Q: How does a binder grip a helical surface where greasy side chains sit beside acidic ones? The target is a Streptomyces RelE/ParE family toxin, and the binder is a nanobody.

Target: MSWTVTWEPSAVNATVRFLEESPDTLDEVFAASDMLAEDPKPAGSTPWGTSHRRLRVGRWRLLYRIDDANRTLHIEHVGFTA

Starting binder: QWQLVESGGGLVQAGGSLRLSCTASGFTGTFYLMGWYRQTAGNEREWVAFIAYTGSTVYADSVKGRFTISRDNAKNTVYLQMNSLKPEDTAVYYCAAKAPGESSISWGQGTPVTVSS

Backbone model:
Amino acid sequence: MSWTVTWEPSAVNATVRFLEESPDTLDEVFAASDMLAEDPKPAGSTPWGTSHRRLRVGRWRLLYRIDDANRTLHIEHVGFTA
Amino acid sequence: QWQLVESGGGLVQAGGSLRLSCTASGFTGTFYLMGWYRQTAGNEREWVAFIAYTGSTVYADSVKGRFTISRDNAKNTVYLQMNSLKPEDTAVYYCAAKAPGESSISWGQGTPVTVSS
Repeated sequence: MSWTVTWEPSAVNATVRFLEESPDTLDEVFAASDMLAEDPKPAGSTPWGTSHRRLRVGRWRLLYRIDDANRTLHIEHVGFTA
Repeated sequence: QWQLVESGGGLVQAGGSLRLSCTASGFTGTFYLMGWYRQTAGNEREWVAFIAYTGSTVYADSVKGRFTISRDNAKNTVYLQMNSLKPEDTAVYYCAAKAPGESSISWGQGTPVTVSS
């Protein structure tokens, strides 16, 4: 059963900045979000504190919180290394 | 070939409301991001509101609390409910979307909104 994935407004805002300048880079981060819905703890992710994990996909870095009670992942921060 | 088609723009008095729609006719997938930009005469386009394919939303500070973006993924359609409109919201509103695998964003033709005082 897949998880629900939500993005914090600041994380969505980080992707919106790429719409005009480099929209092709967005495929990786959104594909990573889809992957997390099927596997919240993929091989490339590491624990961060008690409820969070970090994931690197290509040049994107994601920080997300695992909310077991609601079966939801909350993408709290995304960053891109140019 | 698919297109973004906007509707719902027009003339409204300050304090009034309008609802914009944008449909991706002919597209069979799901957009990663869909949303709205606006442009006033002599200025660059500015983003207004976006919704991700997951349903997560973001708003520009100037419209928070007044505008609401929503979508219907089955129809590849987004809606922008614009309440408490101000003359400063007068602009041409453009639908914009990022589809998977495409190297550029897609733009609609624009729908003008005029808010009179």

A: In general, burying greasy surface pays, while charges need water or polar partners. All structures and binding outcomes here are computed, not measured. Numbering is sequential along each chain, with no antibody scheme. Mutated residues are the binder's, and the residues they touch are the target's.

Q: Leu33 touches Thr15, Leu19 and Phe30; Tyr53 hydrogen-bonds to Ser33, Asp34 and Phe30's backbone. What follows from isoleucine in place of Leu33, threonine in place of Tyr53, lysine in place of Glu102 and leucine in place of Ile105?

A: Predicted binding is far weaker. No reliable pose emerges, so contacts cannot explain why.

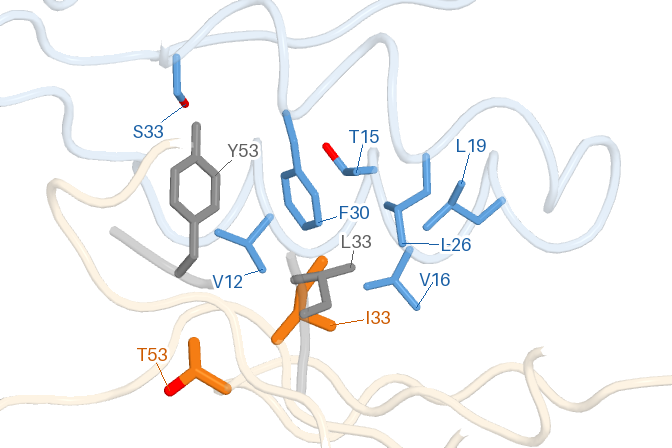
Isoleucine 33 and threonine 53 near target Leu19 and Phe30, with old side chains gray, new ones orange and target residues blue. These views use one predicted model apiece and draw its polar contacts as dashes; the text goes by what most predictions agree on, which may be fewer bonds.

Q: Val58 rests against Pro9, Val12 and Asn13. Would threonine in its place win, with isoleucine, serine and alanine in place of the scarcely engaged Ala52, Thr57 and Glu102?

A: Yes, by a large predicted margin, making this the reference, the design to build on and beat. Ile52 reaches Trp7 and Phe30, and Thr58 hydrogen-bonds to Pro9's backbone. Either could contribute.

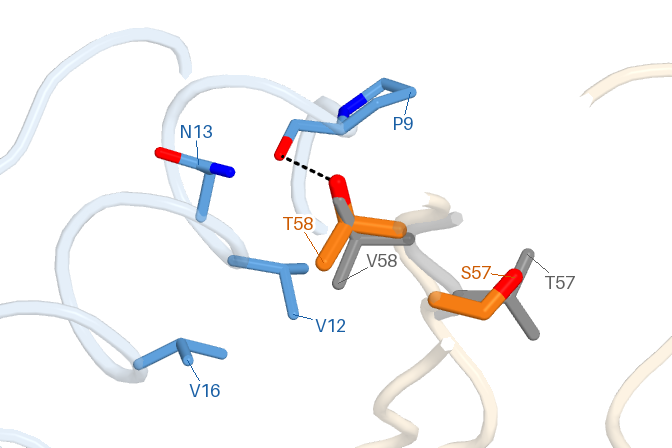
Threonine 58 and serine 57 near target Pro9, Val12 and Asn13.

Q: Ser56 hydrogen-bonds to Trp7's backbone. Does proline in its place hurt, alongside asparagine, valine and glycine in place of Tyr53, Thr58 and Ser104?

A: Yes, weaker binding is expected. Gly104 gains a backbone bond to Asp24, but Asn53 disengages and the bonds to Trp7 and Pro9 vanish, probably outweighing the gains.

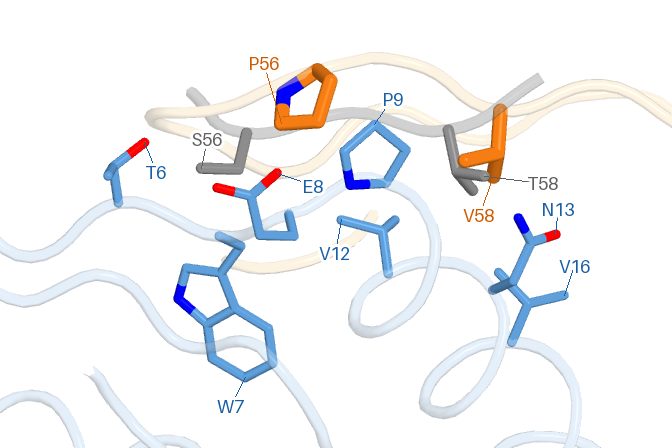
Valine 58 and proline 56 near target Trp7, Pro9 and Val12.

Q: Ile52 lies against Trp7 and Phe30. What does phenylalanine in its place do, with alanine, arginine and threonine in place of peripheral Pro100, Ser103 and Ser104?

A: Modelled binding weakens greatly. Phe52 adds Val12 and Thr15, but binder Leu33 loses Thr15 and binder Trp47 loses Val16, suggesting that the ring crowds its neighbours.

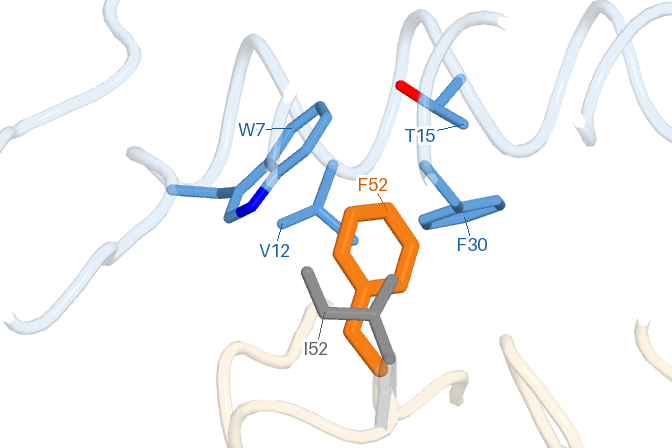
Phenylalanine 52 near target Trp7, Val12, Thr15 and Phe30.

Q: Phe50 covers Val16 and Leu19. Would tyrosine in its place, plus phenylalanine in place of Ile52, beat the reference?

A: It is predicted to fall far short. Tyr50 loses Leu19, and binder Tyr37 loses Glu20. A hydroxyl may suit this greasy spot poorly, though Phe52 is also suspect.

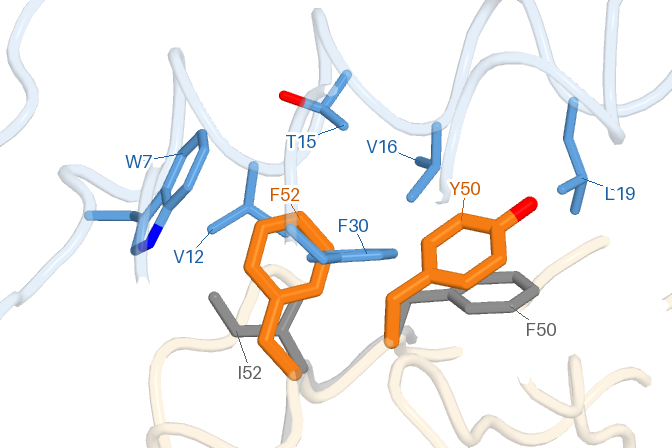
Phenylalanine 52 and tyrosine 50 near target Trp7, Val16 and Leu19.

Q: Tyr53 meets Phe30 and Asp34, and Thr58 bonds to Pro9. Are histidine in place of Tyr53 and leucine in place of Thr58 harmful?

A: No, predicted binding is about the same, and the reference stays. His53 keeps both partners, apparently serving as another polar ring. Leu58 keeps the packing without the hydrogen bond.

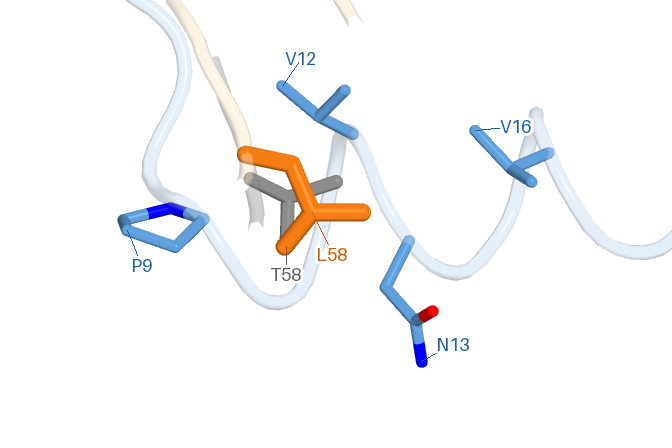
Leucine 58 near target Pro9, Val12 and Asn13.

Q: Binder Thr30 and Phe31 make no lasting contact. What comes of isoleucine in place of Thr30 and leucine in place of Phe31?

A: Computed binding strengthens, and this becomes the reference. Neither new residue engages the target, so contacts leave the gain unexplained.

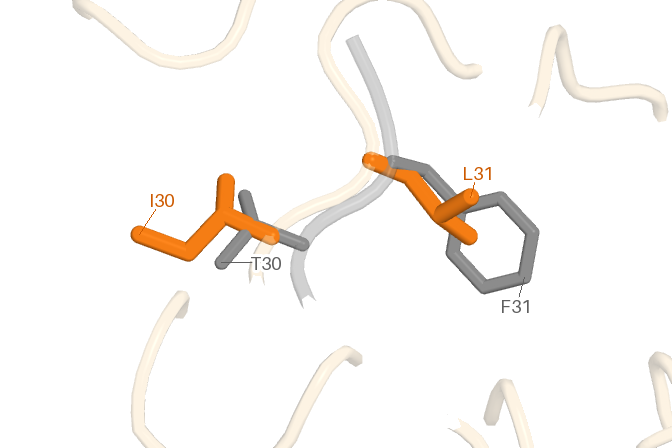
Isoleucine 30 and leucine 31, with no target residue near enough to draw.

Q: Ile105 touches Leu19. Would valine in its place come out ahead, with phenylalanine, valine and aspartate in place of Ile52, Thr58 and Ser104?

A: No, it is predicted to fall far behind. Val105 still reaches Leu19, but Val58 loses Pro9 and binder Leu33 loses Thr15. Crowding by Phe52 is again plausible.

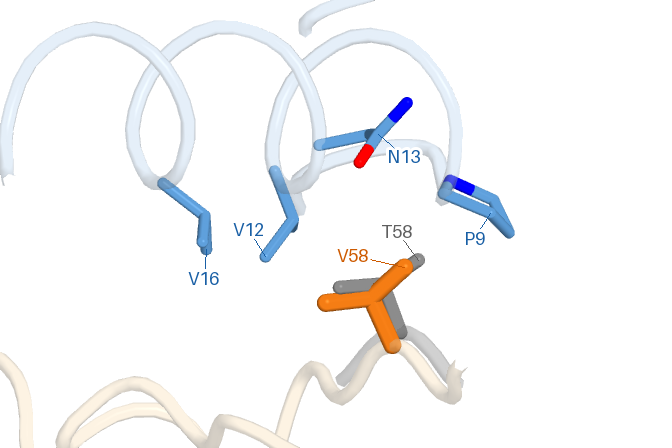
Valine 58 near target Pro9, Val12 and Asn13.

Q: Lys98 forms a salt bridge with Asp27. Does alanine in its place do harm, with isoleucine, tyrosine and phenylalanine in place of Ser56, Ala99 and Ser104?

A: Yes, the predicted harm is large, and no dependable pose remains. Alanine cannot form that bridge, but four mutations leave the cause uncertain.

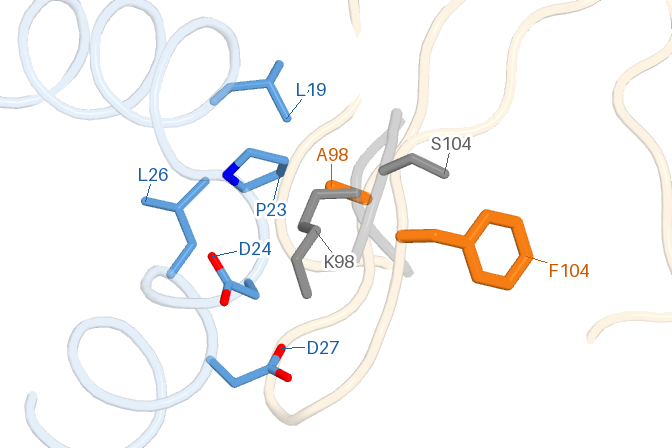
Alanine 98 and phenylalanine 104, laid onto the reference pose near target Pro23 and Asp27.

Q: Ser57 grazes Pro9 and Val12, while Thr58 bonds to Pro9. What happens with threonine in place of Ser57 and valine in place of Thr58?

A: Predicted binding is essentially unchanged, so the reference stands. Val58 packs without the bond. Since both starting residues are restored, the earlier large gain probably comes from Ile52, though Ala102 cannot be excluded.

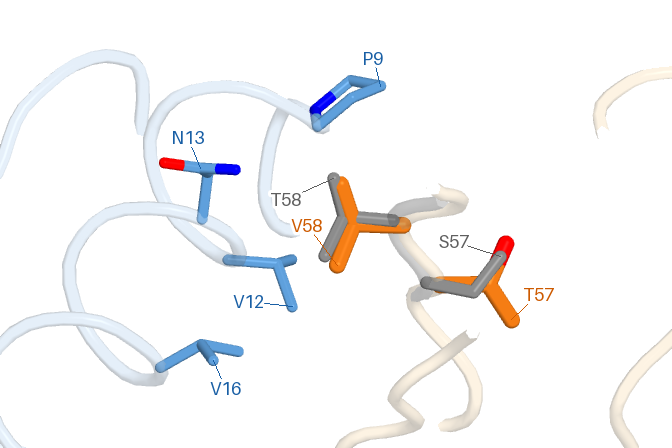
Valine 58 and threonine 57 near target Pro9, Val12 and Asn13.

Q: Leu33 sits among Thr15, Leu19 and Phe30. Would aspartate in its place, with asparagine in place of Thr58, outdo the reference?

A: No, far weaker binding is expected, without a trustworthy pose. Burying a charge in the hydrophobic patch is the likely cost, although Asn58 may contribute.

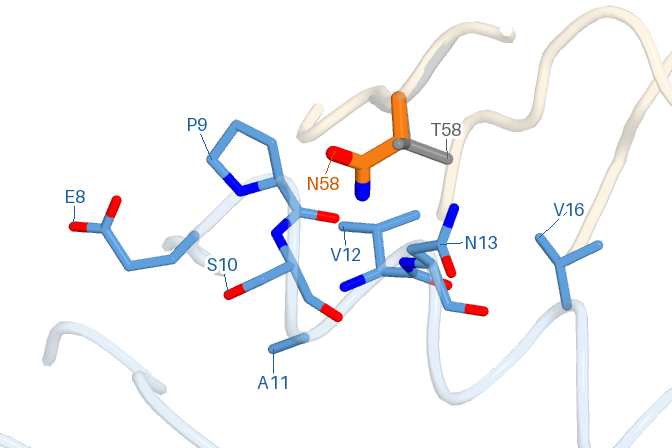
Asparagine 58, laid onto the reference pose near target Pro9, Val12 and Asn13.

Q: Thr58 leans on Pro9, Val12 and Asn13. Does isoleucine in its place hurt, with phenylalanine, alanine and aspartate in place of Ile52, Ser57 and Ser104?

A: Yes, predicted binding drops sharply. Ile58 loses Pro9, and binder Leu33 loses Thr15, as in every Phe52 design. The ring may be displacing it.

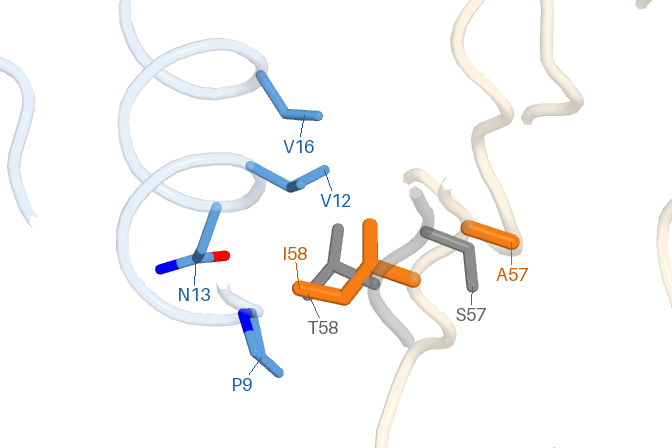
Isoleucine 58 and alanine 57 near target Pro9, Val12 and Asn13.

Q: Gly101 bonds to Asp27 through its backbone. What is the effect of arginine in its place, with histidine, glutamate and isoleucine in place of Tyr53, Thr58 and Ser103?

A: Modelled binding becomes much weaker. Arg101 keeps that bond but adds no salt bridge, His53 loses Phe30, and Glu58 loses Asn13. Poorer packing may be responsible.

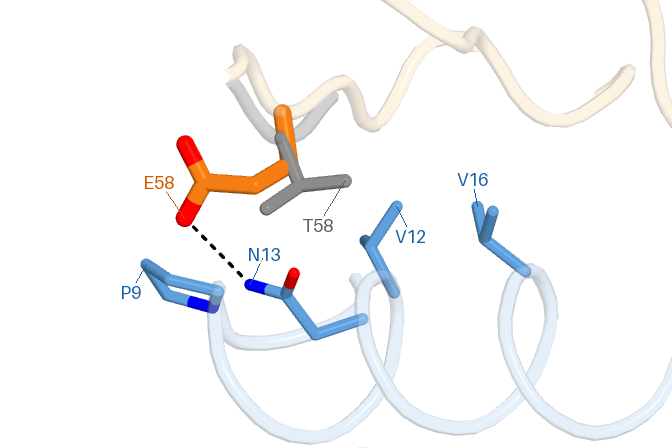
Glutamate 58 near target Pro9, Val12 and Asn13.

Q: Phe50 rests on Val16 and Leu19. Would tyrosine in its place beat the reference, with valine in place of Thr58 and glycines in place of Ala99 and Ser103?

A: No, it is expected to trail by far. Tyr50 keeps both partners here, but Val58 loses Pro9. Binder Tyr37 stops packing against Glu20 in both Tyr50 designs, hinting that the hydroxyl disturbs its surroundings. The glycines may also loosen CDR3.

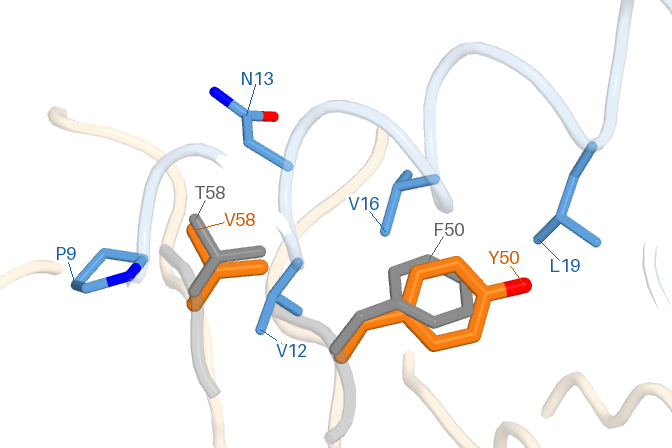
Valine 58 and tyrosine 50 near target Pro9, Val16 and Leu19.

Q: Tyr32 touches Phe30 and bonds to Asp34; Ile52 meets Trp7 and Phe30. Are threonine in place of Tyr32 and tyrosine in place of Ile52 damaging?

A: Yes, predicted binding weakens. Thr32 loses the Asp34 bond. Tyr52 bonds to Thr15, but binder Leu33 loses that residue, again suggesting crowding by a ring.

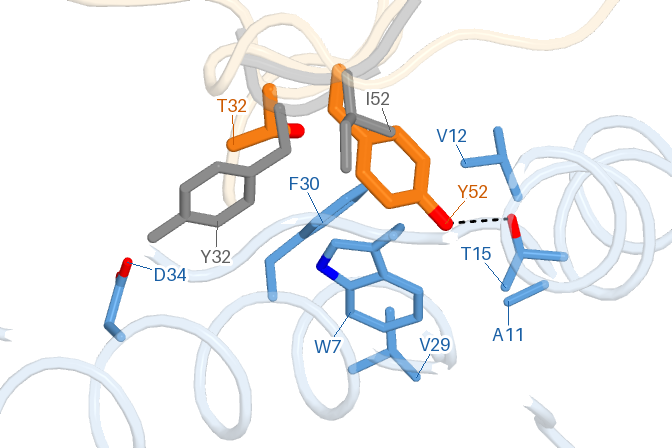
Tyrosine 52 and threonine 32 near target Trp7, Thr15, Phe30 and Asp34.

Q: Tyr32 engages Phe30 and Asp34, while Pro100 only brushes Asp27. What results from histidine in place of Tyr32 and lysine in place of Pro100?

A: Computed binding strengthens, giving a new reference. His32 keeps Phe30 and hydrogen-bonds to Asp27 instead of Asp34. Lys100 hardly reaches Asp27, though its charge may suit the acidic surroundings. Either mutation could be responsible.

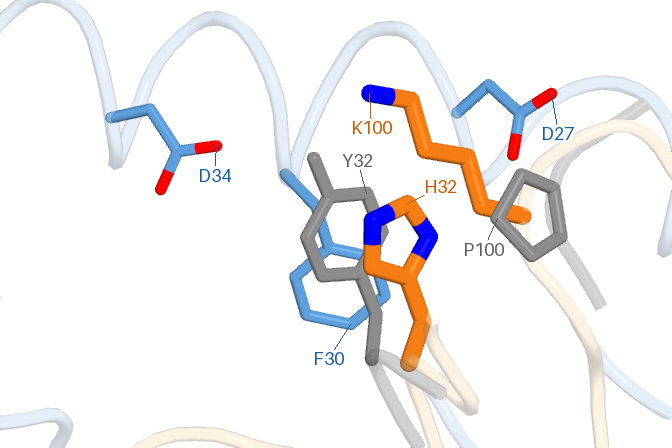
Histidine 32 and lysine 100 near target Asp27, Phe30 and Asp34.

Q: Which design is best overall?

A: That last one, with a confidently modelled interface and far better predicted binding than the start. It carries Ile30, Leu31 and His32 in CDR1, Ile52, Ser57 and Thr58 in CDR2, and Lys100 and Ala102 in CDR3.

Final binder: QWQLVESGGGLVQAGGSLRLSCTASGFTGILHLMGWYRQTAGNEREWVAFIIYTGSSTYADSVKGRFTISRDNAKNTVYLQMNSLKPEDTAVYYCAAKAKGASSISWGQGTPVTVSS

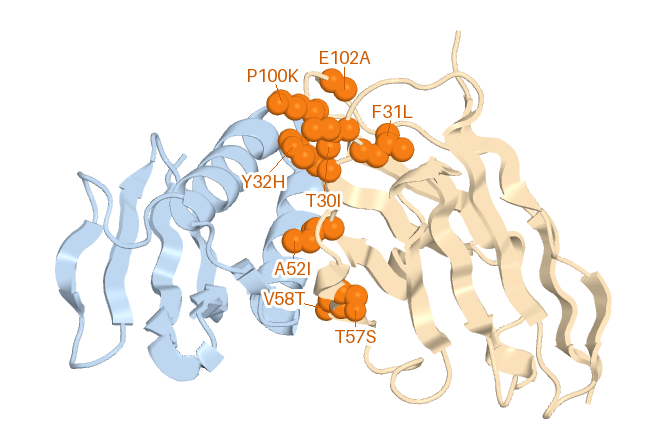
The final complex, with the target pale blue, the binder pale orange and side chains that differ from the start as orange spheres.

Q: What does this target want from a binder?

A: The predictions favor a closely fitted hydrophobic centre: binder Leu33, Trp47, Phe50, Ile52 and Ile105 over target Trp7, Val16, Leu19 and Phe30. Around it, they favor partners for the target's acids: Tyr37 for Glu20, His32 and Lys98 for Asp27, and a polar ring at binder position 53 for Asp34. Ser56 bonds to the target's backbone, while position 58 seems to need packing more than a hydrogen bond, accepting threonine, valine or leucine.

They disfavor aromatic rings at binder position 52, tyrosine at 50, a charge at 33, small residues at 53 and removal of Lys98, although each of these appears only alongside other mutations.